Designing a minibinder for a Kre9/Knh1-like domain

How does a small helical protein grip a surface that mixes greasy side chains, polar amides, positive charges and exposed backbone? Burying nonpolar surface generally pays, but each polar group taken out of water needs a new partner. That is the problem posed by our target, a yeast cell wall synthesis Kre9/Knh1-like N-terminal domain-containing protein from Fomitopsidaceae.

Target sequence: MKVTRSVLLAFVAAASALVLDAPNNWHANERVTERWQEQNGDPAQFGLQLAAANNNNKNNNRNWDVANNVRTANEQVSFQVPNVPAGRYFLRAVDTNNQNKVYAQTARFDIASGNSN

Starting binder, 68 residues: QEEKITEEQRERLKRLFEEIFKKADEGDVEEVKRLLEETLREVNGQSSALLKLYNEYFDRVEAKLAAQ

Structure prediction before any mutation:
Amino acid sequence: MKVTRSVLLAFVAAASALVLDAPNNWHANERVTERWQEQNGDPAQFGLQLAAANNNNKNNNRNWDVANNVRTANEQVSFQVPNVPAGRYFLRAVDTNNQNKVYAQTARFDIASGNSN
Amino acid sequence: QEEKITEEQRERLKRLFEEIFKKADEGDVEEVKRLLEETLREVNGQSSALLKLYNEYFDRVEAKLAAQ
Repeated sequence: MKVTRSVLLAFVAAASALVLDAPNNWHANERVTERWQEQNGDPAQFGLQLAAANNNNKNNNRNWDVANNVRTANEQVSFQVPNVPAGRYFLRAVDTNNQNKVYAQTARFDIASGNSN
Repeated sequence: QEEKITEEQRERLKRLFEEIFKKADEGDVEEVKRLLEETLREVNGQSSALLKLYNEYFDRVEAKLAAQ
């Protein structure tokens, strides 16, 4: 019999990072809405970036600024998914003045091609 | 080096991913996804270096699942 209770205790410290919803059913060039839950201690604003998941290419620094100066209290933002190849991605919430400072990211999700129609 | 991962953070993340690797070996994809999300919530907001390590472990989980 498996015991899974230890994992539940592991996330008690999540109060200092906004909780970004993982995107679902996104297509390139599609207008989408990303949502999150504001947490205590979150920045008042952030930049939202789409980042390519690791494709085994170390020179892969591909990311796209999909929304700038997003107000955290709005708990949602709409934008057009960039024209990216179908693949695995995640979103990052970064500091507006220092994109090396990442406040939070999503789990990975698929973006499908939008070029069919 | 901008930010160092503390020994405590590194050990904690390693332990969490040991459990995730075990669930992946068992083929329990839904539990893997759930645990990855819970782990991400814990590491979010701590440091960019810890998130980088999280993503490296995540790559290994995805490779393990794809091999099955």

All structures and binding effects here are computed rather than measured, and may be mistaken. Each mutant is made from, and compared with, the best design so far, called the parent. Substituted residues always belong to the binder, and the partners they touch belong to the target.

1. Problem. In the starting binder, Arg12 of helix 1 rests against target Ala10, and loop residue Gly45 makes a backbone-to-backbone hydrogen bond with target Tyr103. What, is the predicted binding consequence of R12N/G45W? Solution. Decline, and a large one. The mutant has no reliable placement on the target. A bulky tryptophan may be unable to sit where two backbones meet, although the effect of Asn12 cannot be separated out. The parent stays.

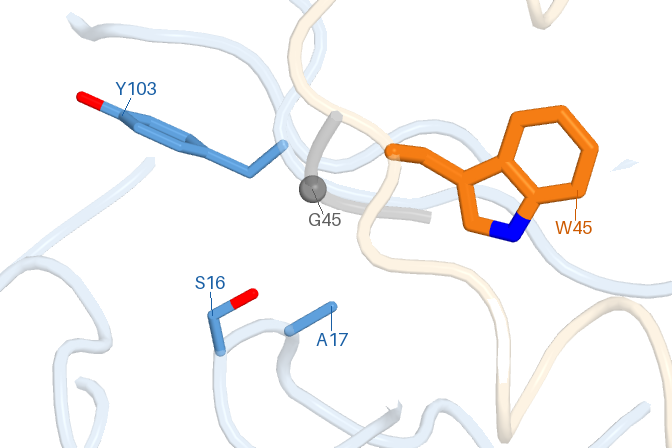
G45W, laid onto the parent's pose near target Ser16, Ala17 and Tyr103, with the old residue gray, the new one orange and the target's residues blue. Only one of the repeated predictions is pictured each time, with dashes for its possible hydrogen bonds; a bond that most other predictions lack is treated as absent in the text.

2. Problem. Binder Gln1 has no lasting contact with the target, while Arg12 leans on Ala10. Does Q1S/R12I improve predicted recognition? Solution. Yes, modelled recognition improves, and this mutant becomes the parent. Ser1 remains free, but Ile12 nestles against target Val7, Ala10 and Phe11. The binder shifts, and its Glu38 gains a salt bridge to target Arg5. Isoleucine probably suits this nonpolar patch better than a charged arginine does, though neither substitution is tested alone.

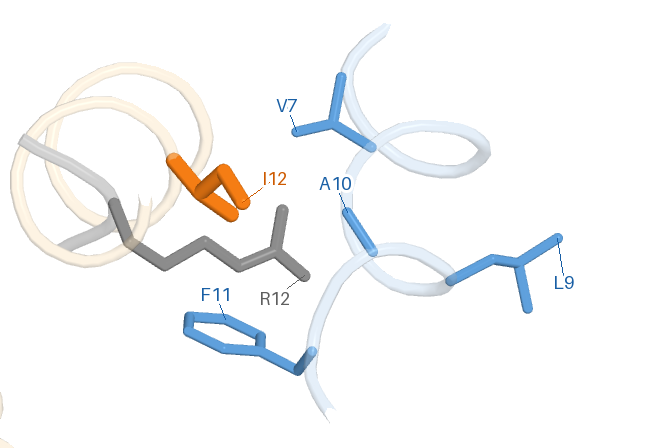
R12I beside target Val7, Leu9, Ala10 and Phe11.

3. Problem. Binder Asn55, in helix 3, hydrogen-bonds to target Gln105 and Arg108, and its backbone also bonds to Arg108. Does N55Q leave predicted affinity intact? Solution. No, computed affinity drops, so asparagine stays. Gln55 keeps those bonds and reaches target Phe90, but binder Glu38 loses its bridge to Arg5. The extra methylene may nudge the whole binder, buying a local contact at the expense of a distant one.

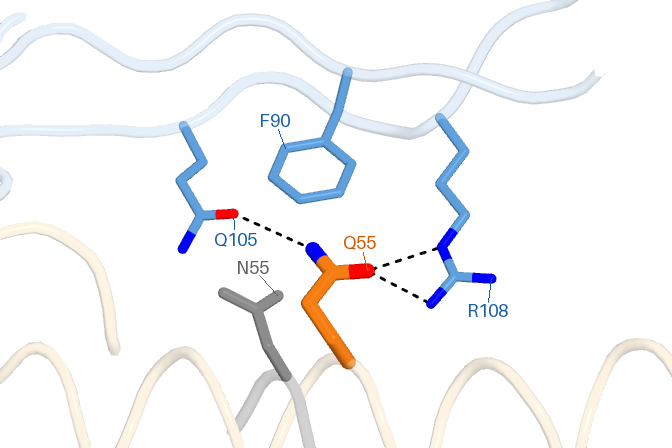
N55Q with target Phe90, Gln105 and Arg108.

4. Problem. Binder Ser1 has no regular partner, and Asp59 in helix 3 forms a salt bridge with target Arg108. Is S1N/D59L expected to cost us any binding? Solution. Yes, a great deal of predicted binding is lost, and the parent is kept. No convincing complex emerges. The likelier cause is Leu59, which resembles aspartate in shape but offers the arginine no negative charge.

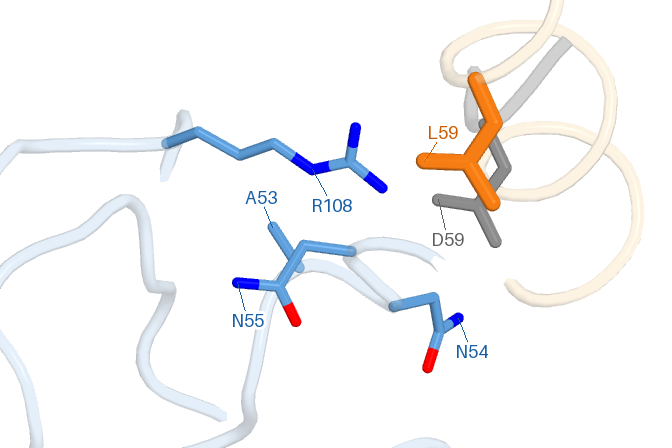
D59L near target Ala53, Asn54, Asn55 and Arg108.

5. Problem. Binder Ala63, late in helix 3, makes no persistent contact with the target. Which word describes the predicted binding consequence of A63E? Solution. None. The mutant fares about as well as the parent and is not adopted. Glu63 finds no lasting partner either, and presumably keeps its charge in water.

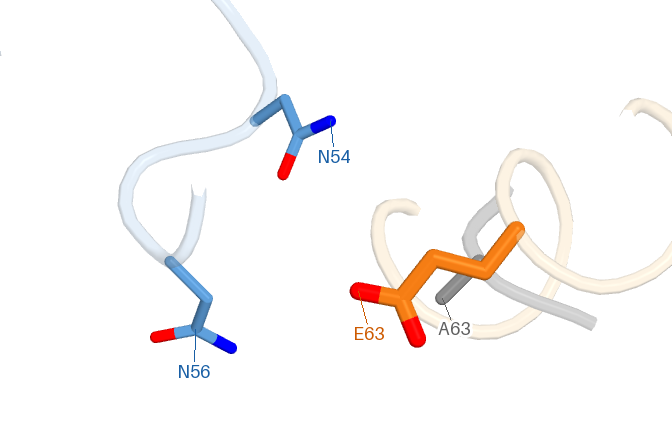
A63E near target Asn54 and Asn56.

6. Problem. Binder Phe58, in helix 3, lies against target Arg108. Does F58L confer better recognition in the model? Solution. Yes, predicted recognition improves, and Leu58 is carried forward. It lies against the same arginine, so the contacts alone do not explain the gain. Perhaps a smaller aliphatic group fits more easily beside a residue that other binder side chains also approach.

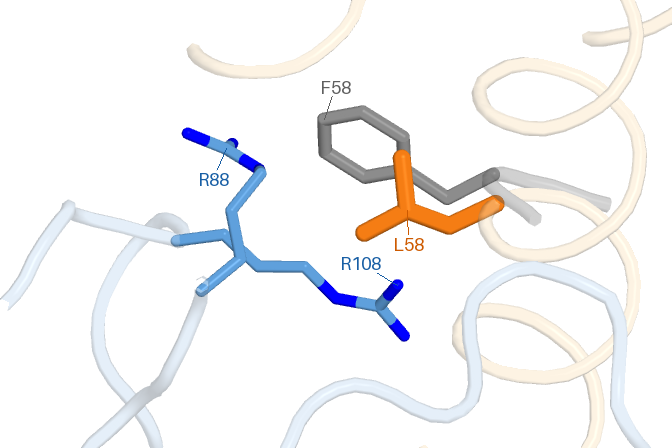
F58L beside target Arg88 and Arg108.

7. Problem. Binder Thr39 in helix 2 grazes target Arg5. In helix 3, Ser48 hydrogen-bonds to the backbone of Asn100 and Val102, and Leu58 meets Arg108. Does predicted affinity survive T39L/S48Q/L58E intact? Solution. No, it drops, and the parent stands. The binder repositions: Leu39 brushes Val3 and Val7, Glu58 forms a salt bridge with Arg108, and Ile12 and Glu42 gain contacts near the target's N-terminus. Gln48 lies against Lys101 and Val102, keeping the Val102 bond but losing the one to Asn100. Short serine may fit that backbone better, though the substitutions cannot be judged separately.

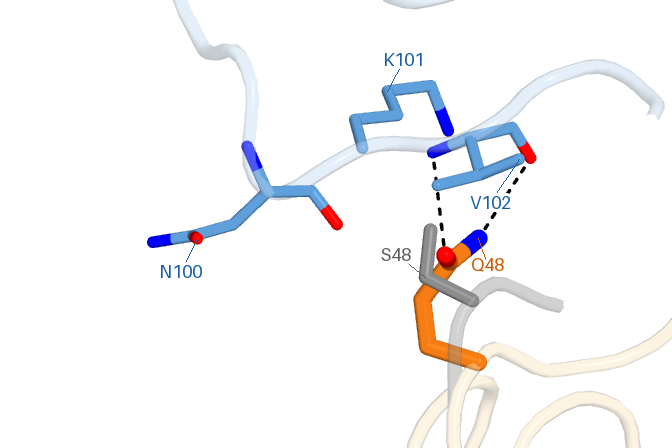
S48Q with target Asn100, Lys101 and Val102.

8. Problem. Binder Leu51, in helix 3, sits against target Val102 and Gln105, while Ala63 now just reaches the target's Asn55. Does L51F/A63Q cost any modelled binding? Solution. Yes, the predicted loss is large, and neither substitution is kept. Gln63 has no settled partner, whereas Phe51 spreads across Val102, Tyr103, Ala104 and Gln105. Wider contact need not mean better fit: the rigid ring may crowd this strand, although the contacts show no clear cause.

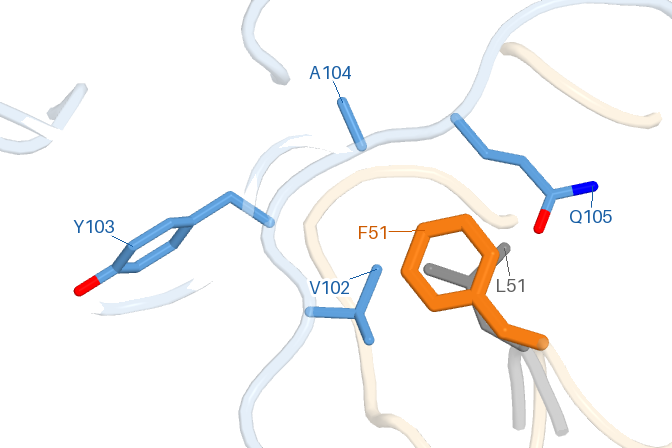
L51F along target Val102, Tyr103, Ala104 and Gln105.

9. Problem. Binder Leu40, in helix 2, covers target Gln105, Thr106 and Ala107. What does L40A mean for predicted binding? Solution. Decline, and a steep one, so leucine stays. The mutant has no dependable bound arrangement. This lone substitution isolates the leucine's importance, and suggests that alanine leaves a gap where nonpolar bulk is needed, even against fairly polar neighbours.

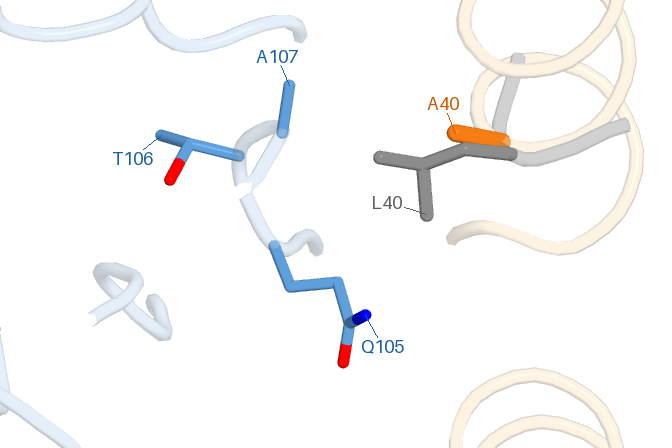
L40A opposite target Gln105, Thr106 and Ala107.

10. Problem. In the binder's loop, Asn44 touches target Ala104 and hydrogen-bonds to the backbone of Gln105, while Gln46 rests on Val12. Binder Asn55 also bonds to Gln105. Is N44V/Q46F/N55S predicted to improve recognition? Solution. No, modelled recognition worsens greatly, and the parent remains. The binder finds no trustworthy position. Valine cannot replace the side-chain hydrogen bond of Asn44, which is a plausible cause, but any of the substitutions may contribute.

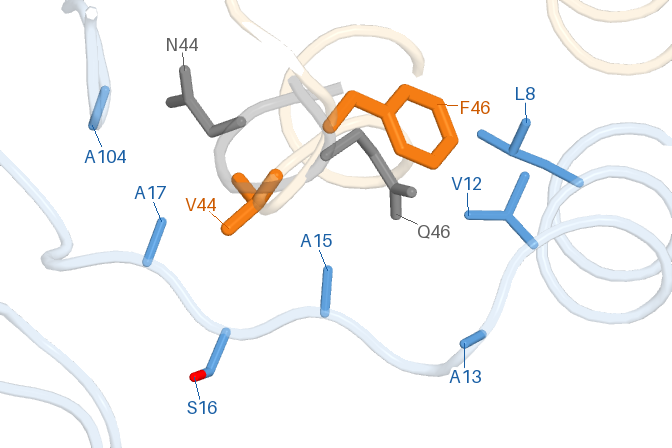
N44V/Q46F, laid onto the parent's pose near target Val12, Ala15, Ala17 and Ala104.

11. Problem. Binder Leu35, in helix 2, has no stable target contact, while Asn44 engages Ala104 and the Gln105 backbone. Does L35A/N44G preserve computed affinity? Solution. No, predicted affinity falls sharply, and the mutant is set aside. Ala35 stays out of contact, the binder moves, and Gly44 only skims Tyr103. Losing the asparagine's amide probably loosens the loop's hold, though trimming Leu35 could also weaken the binder's own fold.

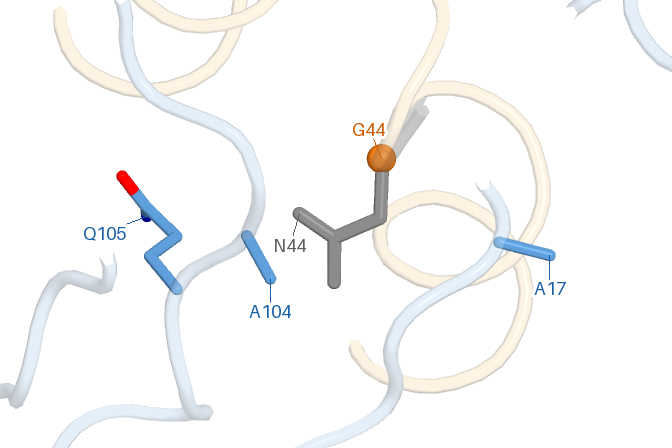
N44G with target Ala17, Ala104 and Gln105.

12. Problem. Binder Gln46 lies on target Val12, and Ala63 grazes the target's Asn55. Does Q46Y/A63H carry a predicted cost in binding? Solution. Yes, a heavy one, and the parent is unchanged. Tyr46 hydrogen-bonds to the backbone of Ala10 and Val12, and His63 has no consistent partner. These contacts do not account for the loss; an aromatic ring may simply be too bulky for this loop.

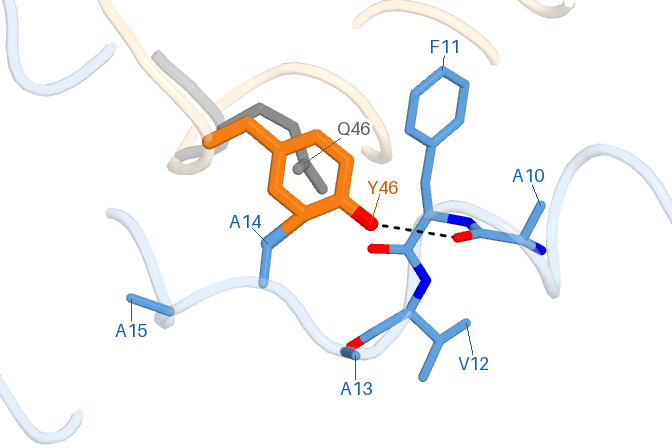
Q46Y beside the target stretch from Ala10 to Ala15.

13. Problem. Binder Gln46 still rests against target Val12. What verdict sums up the predicted binding consequence of Q46T? Solution. None. The two designs are roughly level, so glutamine stays. Thr46 gives up the Val12 contact, which suggests that it is worth little. The earlier aromatic residues, if they did harm, more likely did so by adding bulk than by removing glutamine.

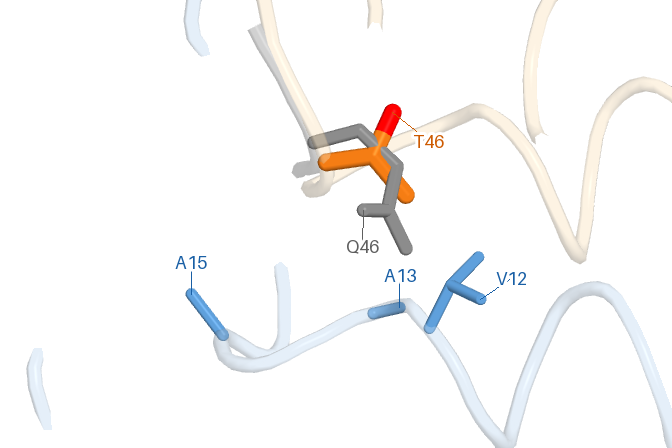
Q46T near target Val12, Ala13 and Ala15.

14. Problem. Binder Asp59 touches target Asn54 and pairs its charge with Arg108. Does D59A give better predicted recognition? Solution. No, computed recognition is far worse, and aspartate is retained. Ala59 scarcely reaches Asn54, and the salt bridge is gone. Together with the Leu59 mutant, this points to a need for the carboxylate, since neither a small nor a larger nonpolar group stands in for it.

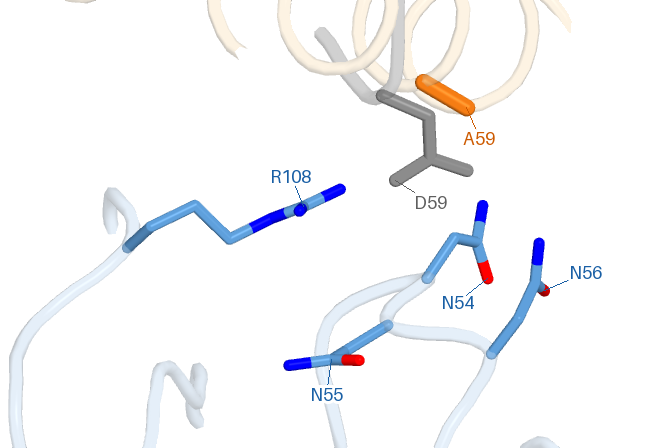
D59A with target Asn54, Asn55, Asn56 and Arg108.

15. Problem. Binder Glu8 in helix 1 contacts target Phe11, binder Asn55 bonds to Gln105, and Leu58 leans on Arg108. Does E8A/N55D/L58E leave modelled affinity intact? Solution. Yes, predicted affinity is about the same, and we keep the parent. Ala8 lets go of Phe11, and Asp55 loses the Gln105 bond while its backbone bonds to Arg108. Salt bridges form from binder Glu58 to Arg108 and from binder Glu19 to Arg5. Gains and losses may roughly cancel.

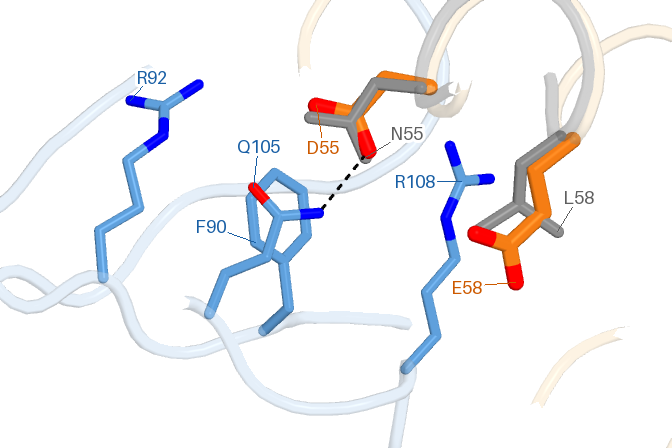
N55D/L58E among target Phe90, Arg92, Gln105 and Arg108.

16. Problem. Binder Glu38, in helix 2, lies against target Arg5 and bonds to it through its own backbone, while Arg60 in helix 3 has no fixed partner. Does E38K/R60E cost us any predicted binding? Solution. No appreciable cost; modelled binding holds, though the parent is not replaced. Neither new residue keeps a target contact. As the binder shifts, its Gln46 bonds to the Val12 backbone and its Leu50 meets Phe11, possibly making up for the release of Arg5.

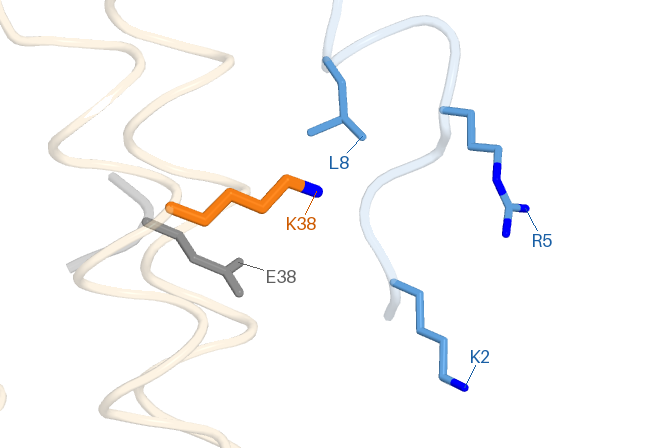
E38K near target Lys2, Arg5 and Leu8.

17. Problem. Binder Glu42, in helix 2, lightly touches target Leu9, Leu58 rests on Arg108, and Ala63 skims the target's Asn55. What is the predicted binding consequence of E42G/L58V/A63E? Solution. Improvement, and the mutant becomes the parent. Gly42 brushes Phe11, Val58 stays on Arg108, and Glu63 keeps the faint contact of Ala63. Binder Asn55 regains a hydrogen bond to Arg108. Since A63E alone made little difference earlier, the gain may come from valine leaving room around the arginine or glycine easing the turn into the loop, but neither is isolated.

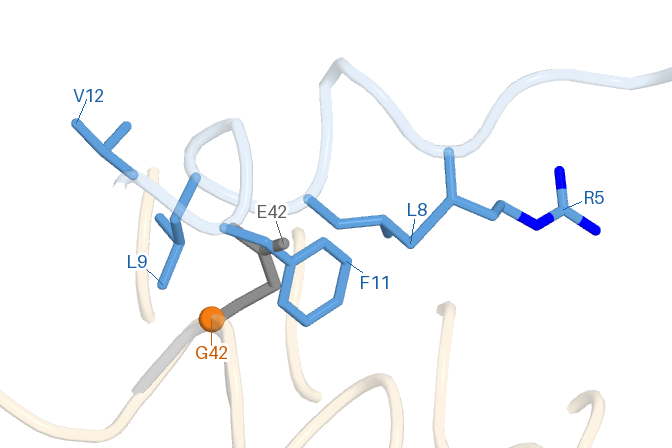
E42G near target Arg5, Leu8, Leu9, Phe11 and Val12.

18. Problem. In binder helix 3, Tyr54 makes glancing contact with target Gln105, and Glu62 forms salt bridges with Arg88 and Arg108. Does Y54I/E62R improve computed recognition? Solution. No, predicted recognition worsens severely, and the parent stays. No credible binding position remains. Arg62 would put positive charge beside the target's arginines, so repulsion is a likely cause, although losing the tyrosine could also matter.

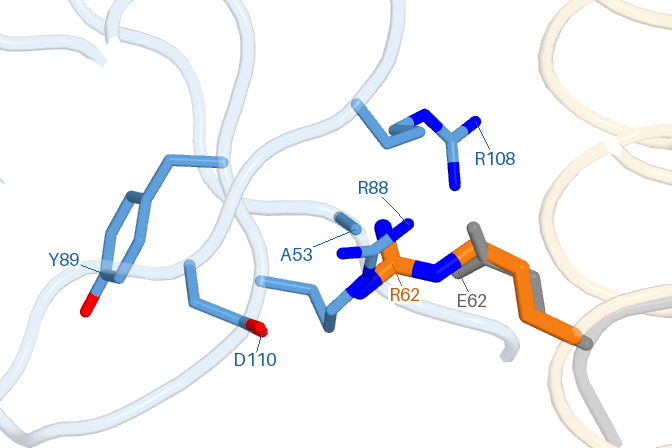
E62R, laid onto the parent's pose near target Arg88, Arg108 and Asp110.

The best design overall is mutant 17, which differs from the start by Q1S/R12I/E42G/F58V/A63E. It is predicted to bind far better than the starting binder. Its interface is modelled with confidence and also includes a salt bridge from binder Glu3 to target Lys101.

Final sequence: SEEKITEEQREILKRLFEEIFKKADEGDVEEVKRLLEETLRGVNGQSSALLKLYNEYVDRVEEKLAAQ

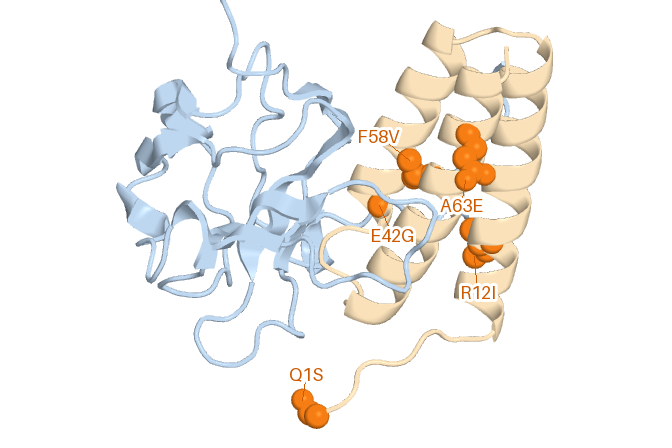
The whole final complex, with the target pale blue, the binder pale orange and the side chains that differ from the start shown as orange spheres.

What, then, does this target want? The predictions favor acidic side chains at binder positions 59 and 62, facing target Arg108 and Arg88, with the cleanest evidence for Asp59. Beside them, they prefer a modest aliphatic residue at 58 to phenylalanine, and asparagine at 55 to the longer glutamine. Along target Asn100 to Ala107, they favor leucines at binder positions 40 and 51 for packing, with the short polar Asn44 and Ser48 bonding to the target's backbone. A nonpolar residue at binder position 12 appears to suit the target's greasy N-terminal stretch.

The predictions argue against shrinking binder Leu40 or removing the charge of Asp59. Less directly, from combined substitutions, they also discourage a positive charge at 62, replacement of Asn44, and aromatic bulk at 45, 46 or 51. Added contacts alone are a poor guide, since several mutants gain them and are still predicted to bind worse.